# A nanobody interface with ribosomal protein bS6

The starting design is a nanobody that sits against a helix and the neighboring strands of small ribosomal subunit protein bS6 from Saganbacteria. All structures and outcomes here are computed predictions, and none has been confirmed by experiment.

Target sequence: MRDYEALVILKPILTEEQVASFVARAKKKIESKNGEFVKVENMGNRKLPFRMNKHKSEKDGLFILIKFKGEGDIVFALRDDFRIQEDILRHLISHVSEDQKVLIEELEVEHVAEVKEAN

Starting nanobody: QVQLQESGGGLVQPGGSLRLSCAASGLTFSLYHMGWFRQAPGKEREFVAMISAILGTTDYADSVKGRFTISRDNGKNTVYLQMDSLKPEDTAVYYCAAVDFEGKNTRKPSGYDSWGQGTQVTVSS

Co-folded model of the target and the binder:
């Protein structure tokens, strides 16, 4: 089994029940693919370092980190499930490695630079 | 397998303060609502405070609002109850309780699956 992390950015105004439903749904999906749900971390409401596209000016998001273990198709299954959820602004699923940490930092830097240049 | 261990109880004078701790093991702590209940002699176990699993939202019994503060440290698998301005009416055995994040009846003892052994708090001059 491989170690994965899912960084999920949710709408900042979700209720307790809505966040619990998101976590429960993710846990069920992971377990349905014989994966192991390891941990959830609430990273809090944070300013988005970028604009999602020209039509959106979302300023904040609720950052949730899900740590899990799984095999092959679990990542595709989870991404497909995340893609259809209206409460998810953005998600990133990757292997746990030094490259994942560097990639997240690079994405944050690129998004800040992109926002400044595009406007 | 879930084990909860309270500590920090004792004898204190009216107006004093105590800080209770509850160390948890055998669980994925970040997925659990944590609560404090208390039981005075001859009375039923009553709700004191709760802190939610994911959002960390707090809930308090009316009788302790403004005097007690619940908090959690997910890195230490520990929940705390800071008790200030203590009154003789606060004298009880205090219990730590846990239920997974899907639990709903968090103000009732029946809403919790795991319990500690309790720690005595006595407020007397």
């Amino acid at each position: 089994m491989r170690d994965y992390e899912a960084l999920v950015i949710l709408k900042p105004i979700l209720t307790e029940e809505q966040v619990a439903s998101f976590v429960a749904r993710a846990k069920k999906k992971i377990e349905s693919k014989n994966g192991e749900f390891v941990k959830v971390e609430n990273m809090g409401n944070r300013k988005l370092p970028f604009r999602m596209n020209k039509h959106k000016s979302e300023k904040d998001g609720l950052f949730i980190l899900i740590k899990f273990k799984g095999e092959g198709d679990i990542v595709f299954a989870l991404r497909d499930d995340f893609r259809i959820q209206e409460d998810i602004l953005r998600h990133l699923i990757s292997h746990v490695s030094e490259d994942q940490k560097v990639l997240i930092e690079e994405l944050e830097v690129e998004h800040v630079a992109e926002v400044k240049e595009a406007n | 397998q879930v084990q909860l261990q309270e500590s920090g109880g004792g004898l204190v004078q009216p107006g004093g303060s105590l800080r209770l701790s509850c160390a948890a093991s055998g669980l994925t702590f970040s997925l659990y609502h944590m609560g404090w209940f208390r039981q005075a002699p001859g009375k039923e176990r009553e709700f004191v405070a709760m802190i939610s699993a994911i959002l960390g939202t707090t809930d308090y019994a009316d009788s302790v609002k403004g005097r007690f503060t619940i908090s959690r440290d997910n890195g230490k698998n520990t929940v705390y109850l800071q008790m200030d301005s203590l009154k003789p009416e606060d004298t009880a055995v205090y219990y730590c309780a846990a239920v997974d994040f899907e639990g709903k009846n968090t103000r009732k003892p029946s809403g919790y699956d795991s319990w500690g052994q309790g720690t005595q708090v006595t407020v007397s001059s």

Numbering is sequential along each chain and follows no antibody scheme. In the binder's CDR1, S30 rests on target V40 and hydrogen-bonds to its backbone, while L31 lies against target F37 and V40. In CDR2, S52 and T57 hydrogen-bond to target E16, and L55 touches target E16 and V19. Binder I54 covers target V19 and V23 and makes a backbone hydrogen bond to target N42. In CDR3, F101 lies along target A20, V23, A24 and K27, and E102 meets target A24.

Each variant is built on and compared with the best design so far, called the parent.

## The far end of CDR3 and the tip of CDR2

The predicted affinity of the G111E variant comes out about even with the parent's. Neither glycine nor glutamate at this CDR3 position keeps a steady contact with the target, so the added charge apparently finds no partner. The parent keeps G111.

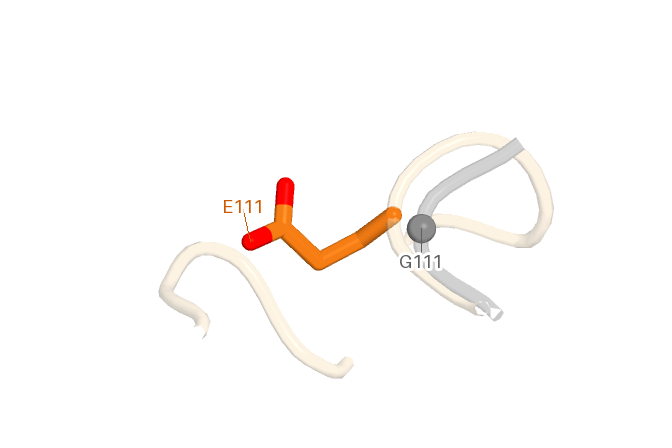
G111E, with no target residue near enough to draw; close-ups show the old side chain in gray, the new one in orange and target residues in blue. Only one of the repeated predictions is pictured each time, with dashes for its possible hydrogen bonds; the discussion ignores those that don't recur across predictions.

It would seem that L55Y+E102L leaves predicted affinity lower. In the parent, L55 touches target E16 and V19 and E102 touches target A24, but the variant cannot be placed reliably. Either the bulkier ring or the lost charge could be responsible, and neither replacement is kept.

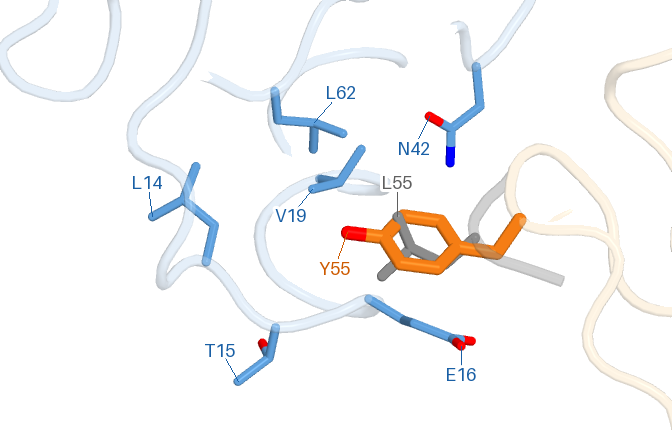
L55Y among target L14, T15, E16, V19, N42 and L62.

With L55S, the binder's modeled hold on the target loosens greatly. Leucine's contacts with target E16 and V19 give way to an uncertain pose. Serine is probably too short and polar to cover the valine and the nonpolar stem of the glutamate.

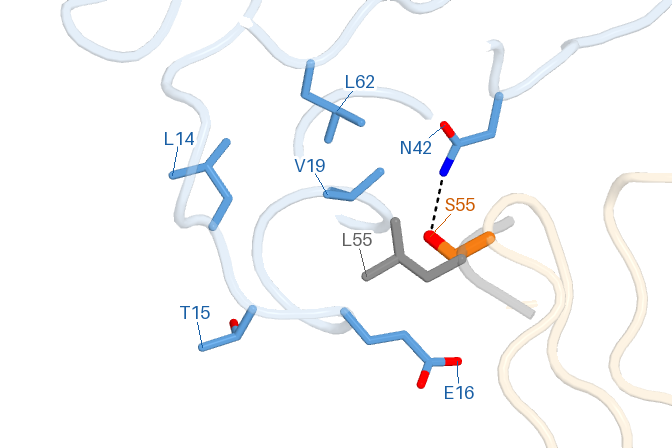
L55S, with target residues including E16, V19 and L62.

When D113T is modeled, the complex is stabilized, and this variant becomes the parent. The replacement removes a negative charge from CDR3, but neither side chain touches the target consistently, so the contacts do not explain the gain.

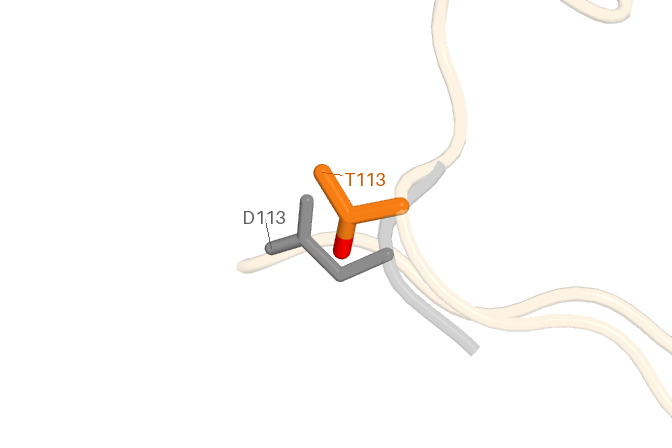
D113T, with no target residue close enough to be drawn.

## Nonpolar contacts along the helix and strands

Set against the new parent, the L55F variant comes out far behind in predicted affinity. Where leucine lies against target E16 and V19, phenylalanine yields no dependable pose. Both are hydrophobic, which suggests that the site also selects for shape and accommodates a rigid ring poorly.

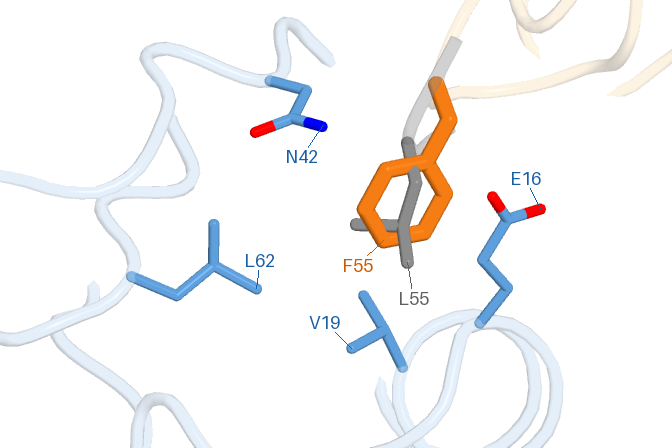
L55F beside target E16, V19, N42 and L62.

S30A+I54L appears to leave computed affinity much lower. The parent's S30 bonds to the backbone of target V40 and its I54 covers target V19 and V23, whereas the variant's placement is unresolved. Alanine lacks the hydroxyl and leucine branches at a different carbon from isoleucine, but their effects cannot be separated.

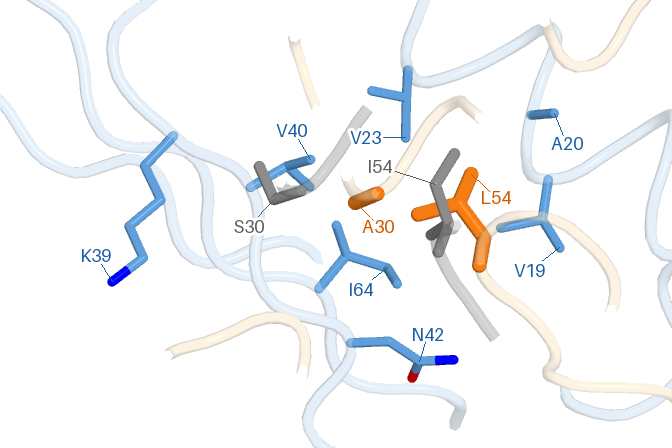
S30A+I54L, with target residues including V19, V23, V40 and N42.

With I54Q, the predicted hold on the target loosens sharply. No reliable arrangement replaces isoleucine's contacts with target V19 and V23 or its backbone bond to target N42. A polar amide is costly to bury against valines, which may account for the loss.

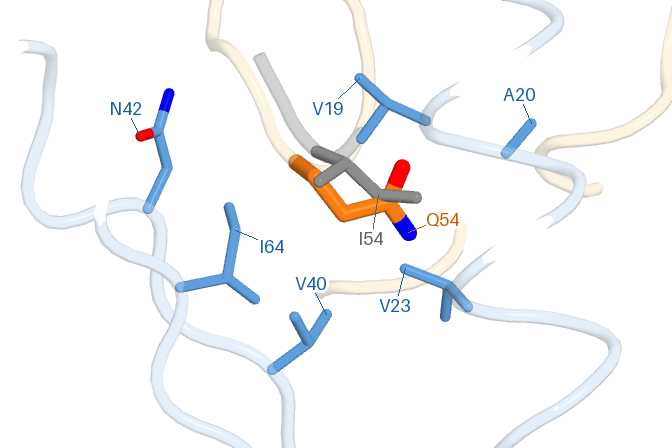
I54Q laid onto the parent's pose, near target V19, V23, V40 and N42.

When F101W is modeled, the complex is strongly destabilized. In this parent, phenylalanine rests on target A20, V23 and A24, while the tryptophan variant has no well-defined position. The larger ring may not fit against this shallow, alanine-rich face of the helix.

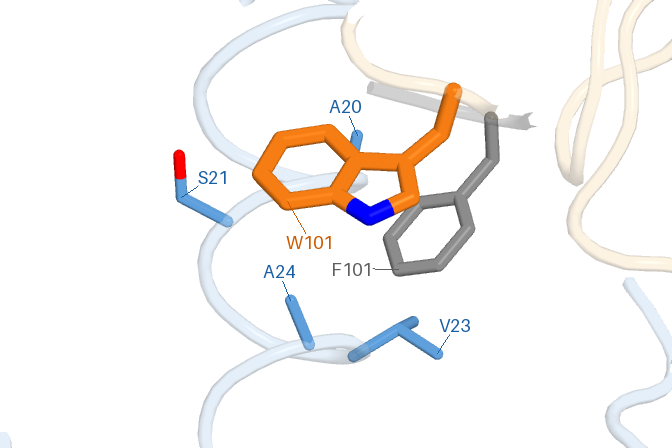
F101W beside target A20, S21, V23 and A24.

The computed affinity of the L55T variant falls far behind the parent's. Leucine's fit against target E16 and V19 is again exchanged for an uncertain pose. Threonine is branched but shorter and more polar, and it probably cannot cover the same surface.

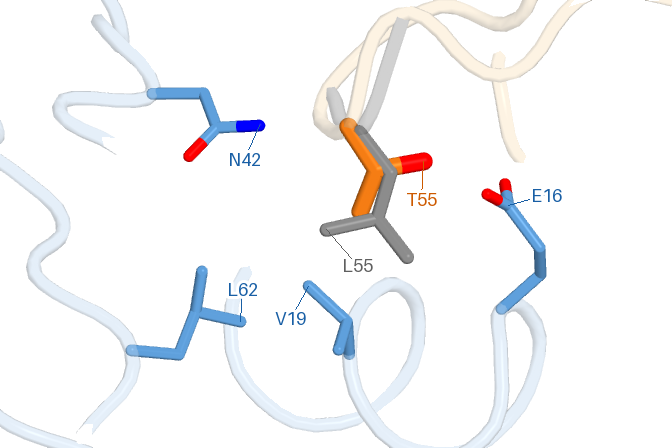
L55T laid onto the parent's pose, with target E16, V19, N42 and L62.

It would seem that F101L leaves predicted affinity higher, and it joins D113T in the parent. Leucine keeps the contacts with target A20, V23 and A24. Elsewhere, binder T28 now reaches target F37, and binder S52 settles against target E16. The patch evidently needs no aromatic ring, and a smaller side chain may let the other loops sit closer.

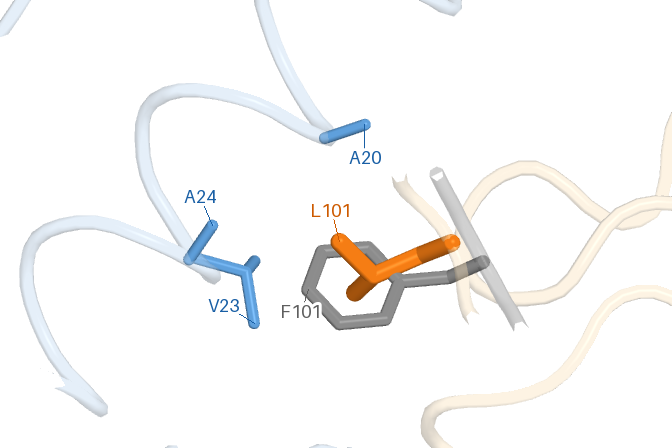
F101L against target A20, V23 and A24.

With L55Q, the binder's modeled hold loosens. The parent's leucine touches target E16, V19 and L62, whereas glutamine retains only E16, and binder S52 no longer packs against that glutamate. The lost contacts suggest that leucine's value lies partly in covering the nonpolar V19 and L62.

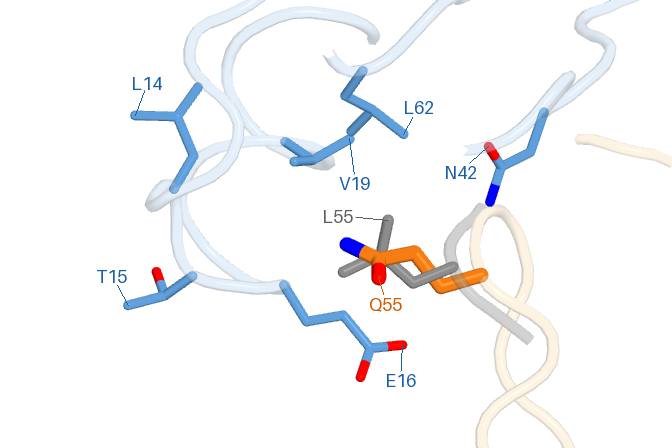
L55Q, with target residues including E16, V19 and L62.

Modeling I54K gives a greatly destabilized complex. Isoleucine in this parent lies against target V19, V23 and V40, with its backbone bonded to target N42, but the lysine variant cannot be positioned with confidence. Like glutamine's amide, a charged amine is probably a poor match for this cluster of valines.

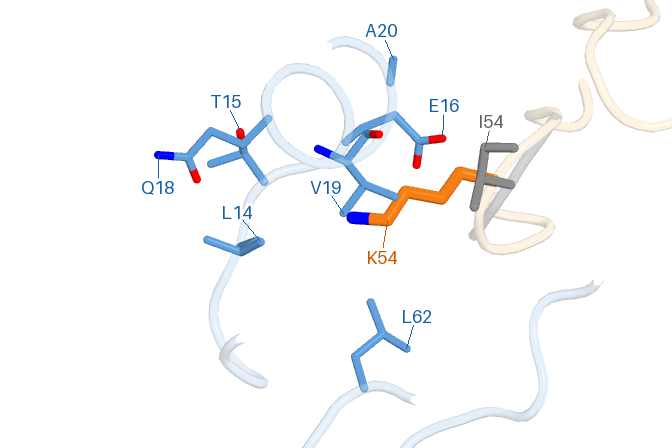
I54K laid onto the parent's pose, with target residues including E16, V19, A20 and L62.

The L31R variant comes out far behind the parent in predicted affinity. Leucine here rests against target K27 and F37, and with arginine the pose becomes unreliable. A positive charge beside the lysine and poorer packing on the phenylalanine are both plausible causes.

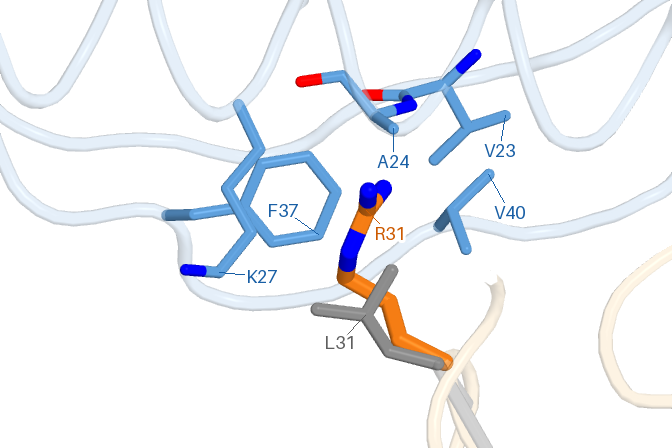
L31R laid onto the parent's pose, near target V23, A24, K27, F37 and V40.

## Around target E16, E17 and K28

S52G+G111E appears to leave computed affinity higher, and both replacements pass into the parent. Serine's hydrogen bond and packing with target E16 are lost, and glycine only grazes that residue. In exchange, the backbones of binder A53 and I54 hydrogen-bond to E16, and binder H33 comes to rest against it. Binder T28 loses target F37, and binder S30 loses its bond and packing with target V40.

Removing the serine side chain may make room for the carboxylate to enter the CDR2 loop. Binder E111 has no lasting target contact and made little difference alone in the starting design, so S52G is the likelier cause, although it is not tested by itself.

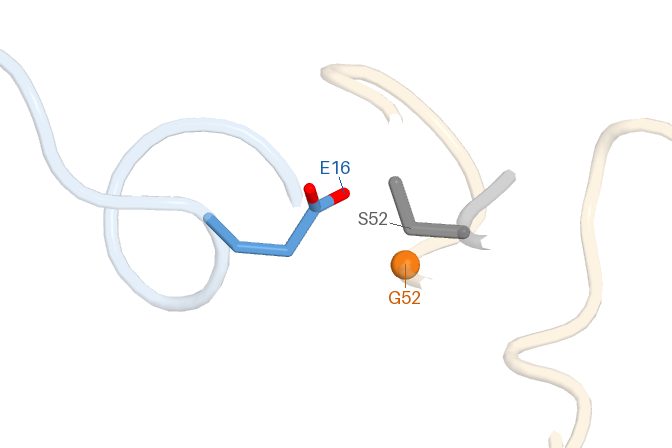
S52G beside target E16.

With K104S, the predicted hold on the target is essentially unchanged, and the parent keeps K104. This CDR3 lysine forms a salt bridge with target E17 and a hydrogen bond to target S21, while serine only brushes E17. Such polar contacts compete with water, which may be why losing them costs so little.

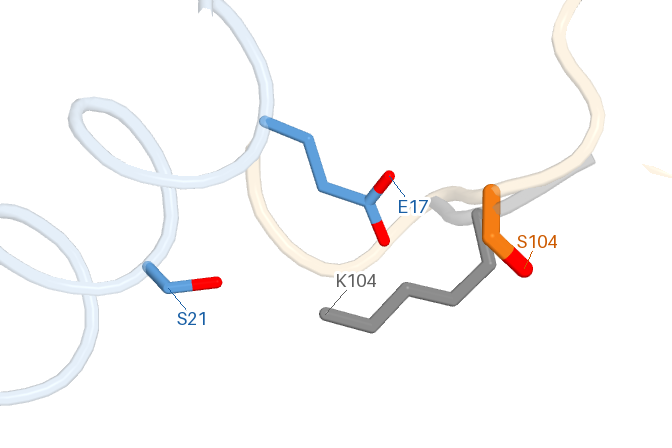
K104S with target E17 and S21.

When I54K+E102D is modeled, the complex is severely destabilized. The parent's I54 covers target V19 and V23 and makes backbone bonds to target E16 and N42, and its E102 forms a salt bridge with target K28. The variant has no trustworthy pose. I54K alone is very damaging in the previous parent and could explain the loss, so the effect of the shorter acid at 102 remains unknown.

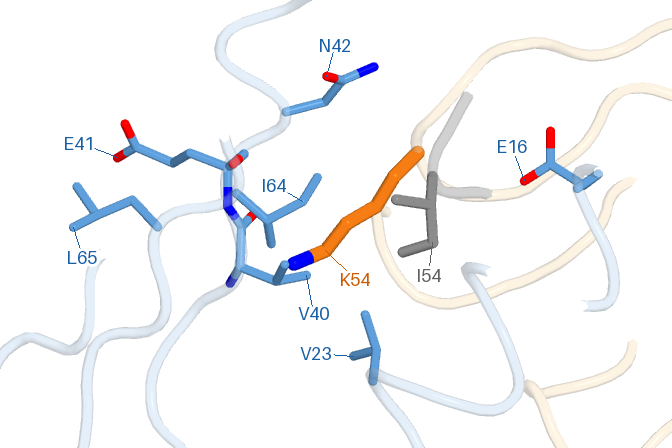
I54K from this variant laid onto the parent's pose, with target residues including E16, V23, V40 and N42.

The predicted affinity of the L55P variant comes out far behind the parent's. Leucine touches target E16, V19 and L62 and bonds to E16 through its backbone, while proline leaves the placement uncertain. Proline has no backbone NH to donate and restricts the loop's shape, so it probably disturbs both the bonding and the packing.

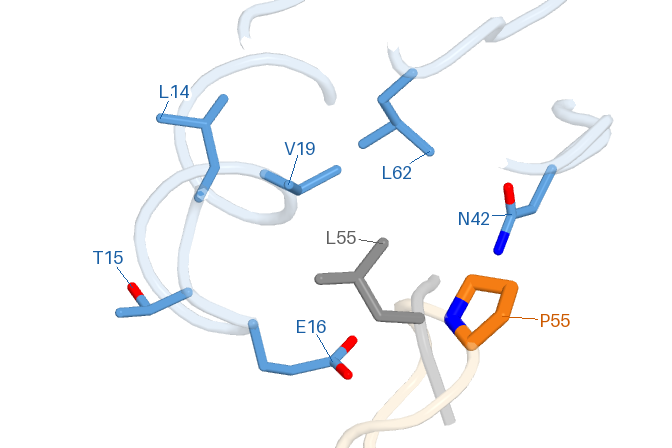
L55P laid onto the parent's pose, with target residues including E16, V19 and L62.

## The interface as a whole

The best design is S52G+F101L+G111E+D113T. Its predicted binding is far better than that of the starting design, and its interface is modeled with confidence.

Final nanobody: QVQLQESGGGLVQPGGSLRLSCAASGLTFSLYHMGWFRQAPGKEREFVAMIGAILGTTDYADSVKGRFTISRDNGKNTVYLQMDSLKPEDTAVYYCAAVDLEGKNTRKPSEYTSWGQGTQVTVSS

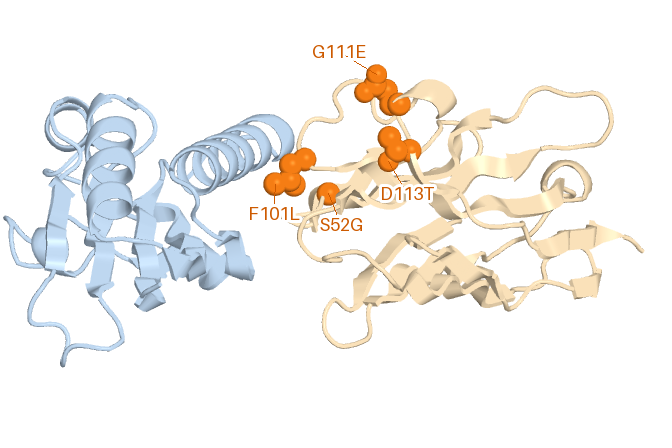
The final complex, with the target in pale blue, the binder in pale orange and the side chains that differ from the start as orange spheres.

The predictions favor medium-sized aliphatic side chains on this target's nonpolar surface. Binder I54 covers target V19 and V23, and binder L55 covers target E16, V19 and L62. Binder L31 meets target K27 and F37, and binder L101 lies on target A20, V23 and A24. Every variant that replaces I54 or L55 falls behind. At 101, leucine is preferred to phenylalanine, with tryptophan far worse.

They also favor a CDR2 loop that surrounds target E16 with backbone hydrogen bonds from A53 through T57, supported by the side chains of T57 and CDR1's H33. Glycine at 52 probably permits this arrangement. Threonine is favored over aspartate at 113 for reasons the contacts do not reveal, while glutamate at 111 appears neutral. The salt bridge from binder K104 looks dispensable, and that from binder E102 is not tested alone.

The choices the predictions disfavor are polar or charged side chains at 54, polar or aromatic side chains or proline at 55, arginine at 31 and extra bulk at 101.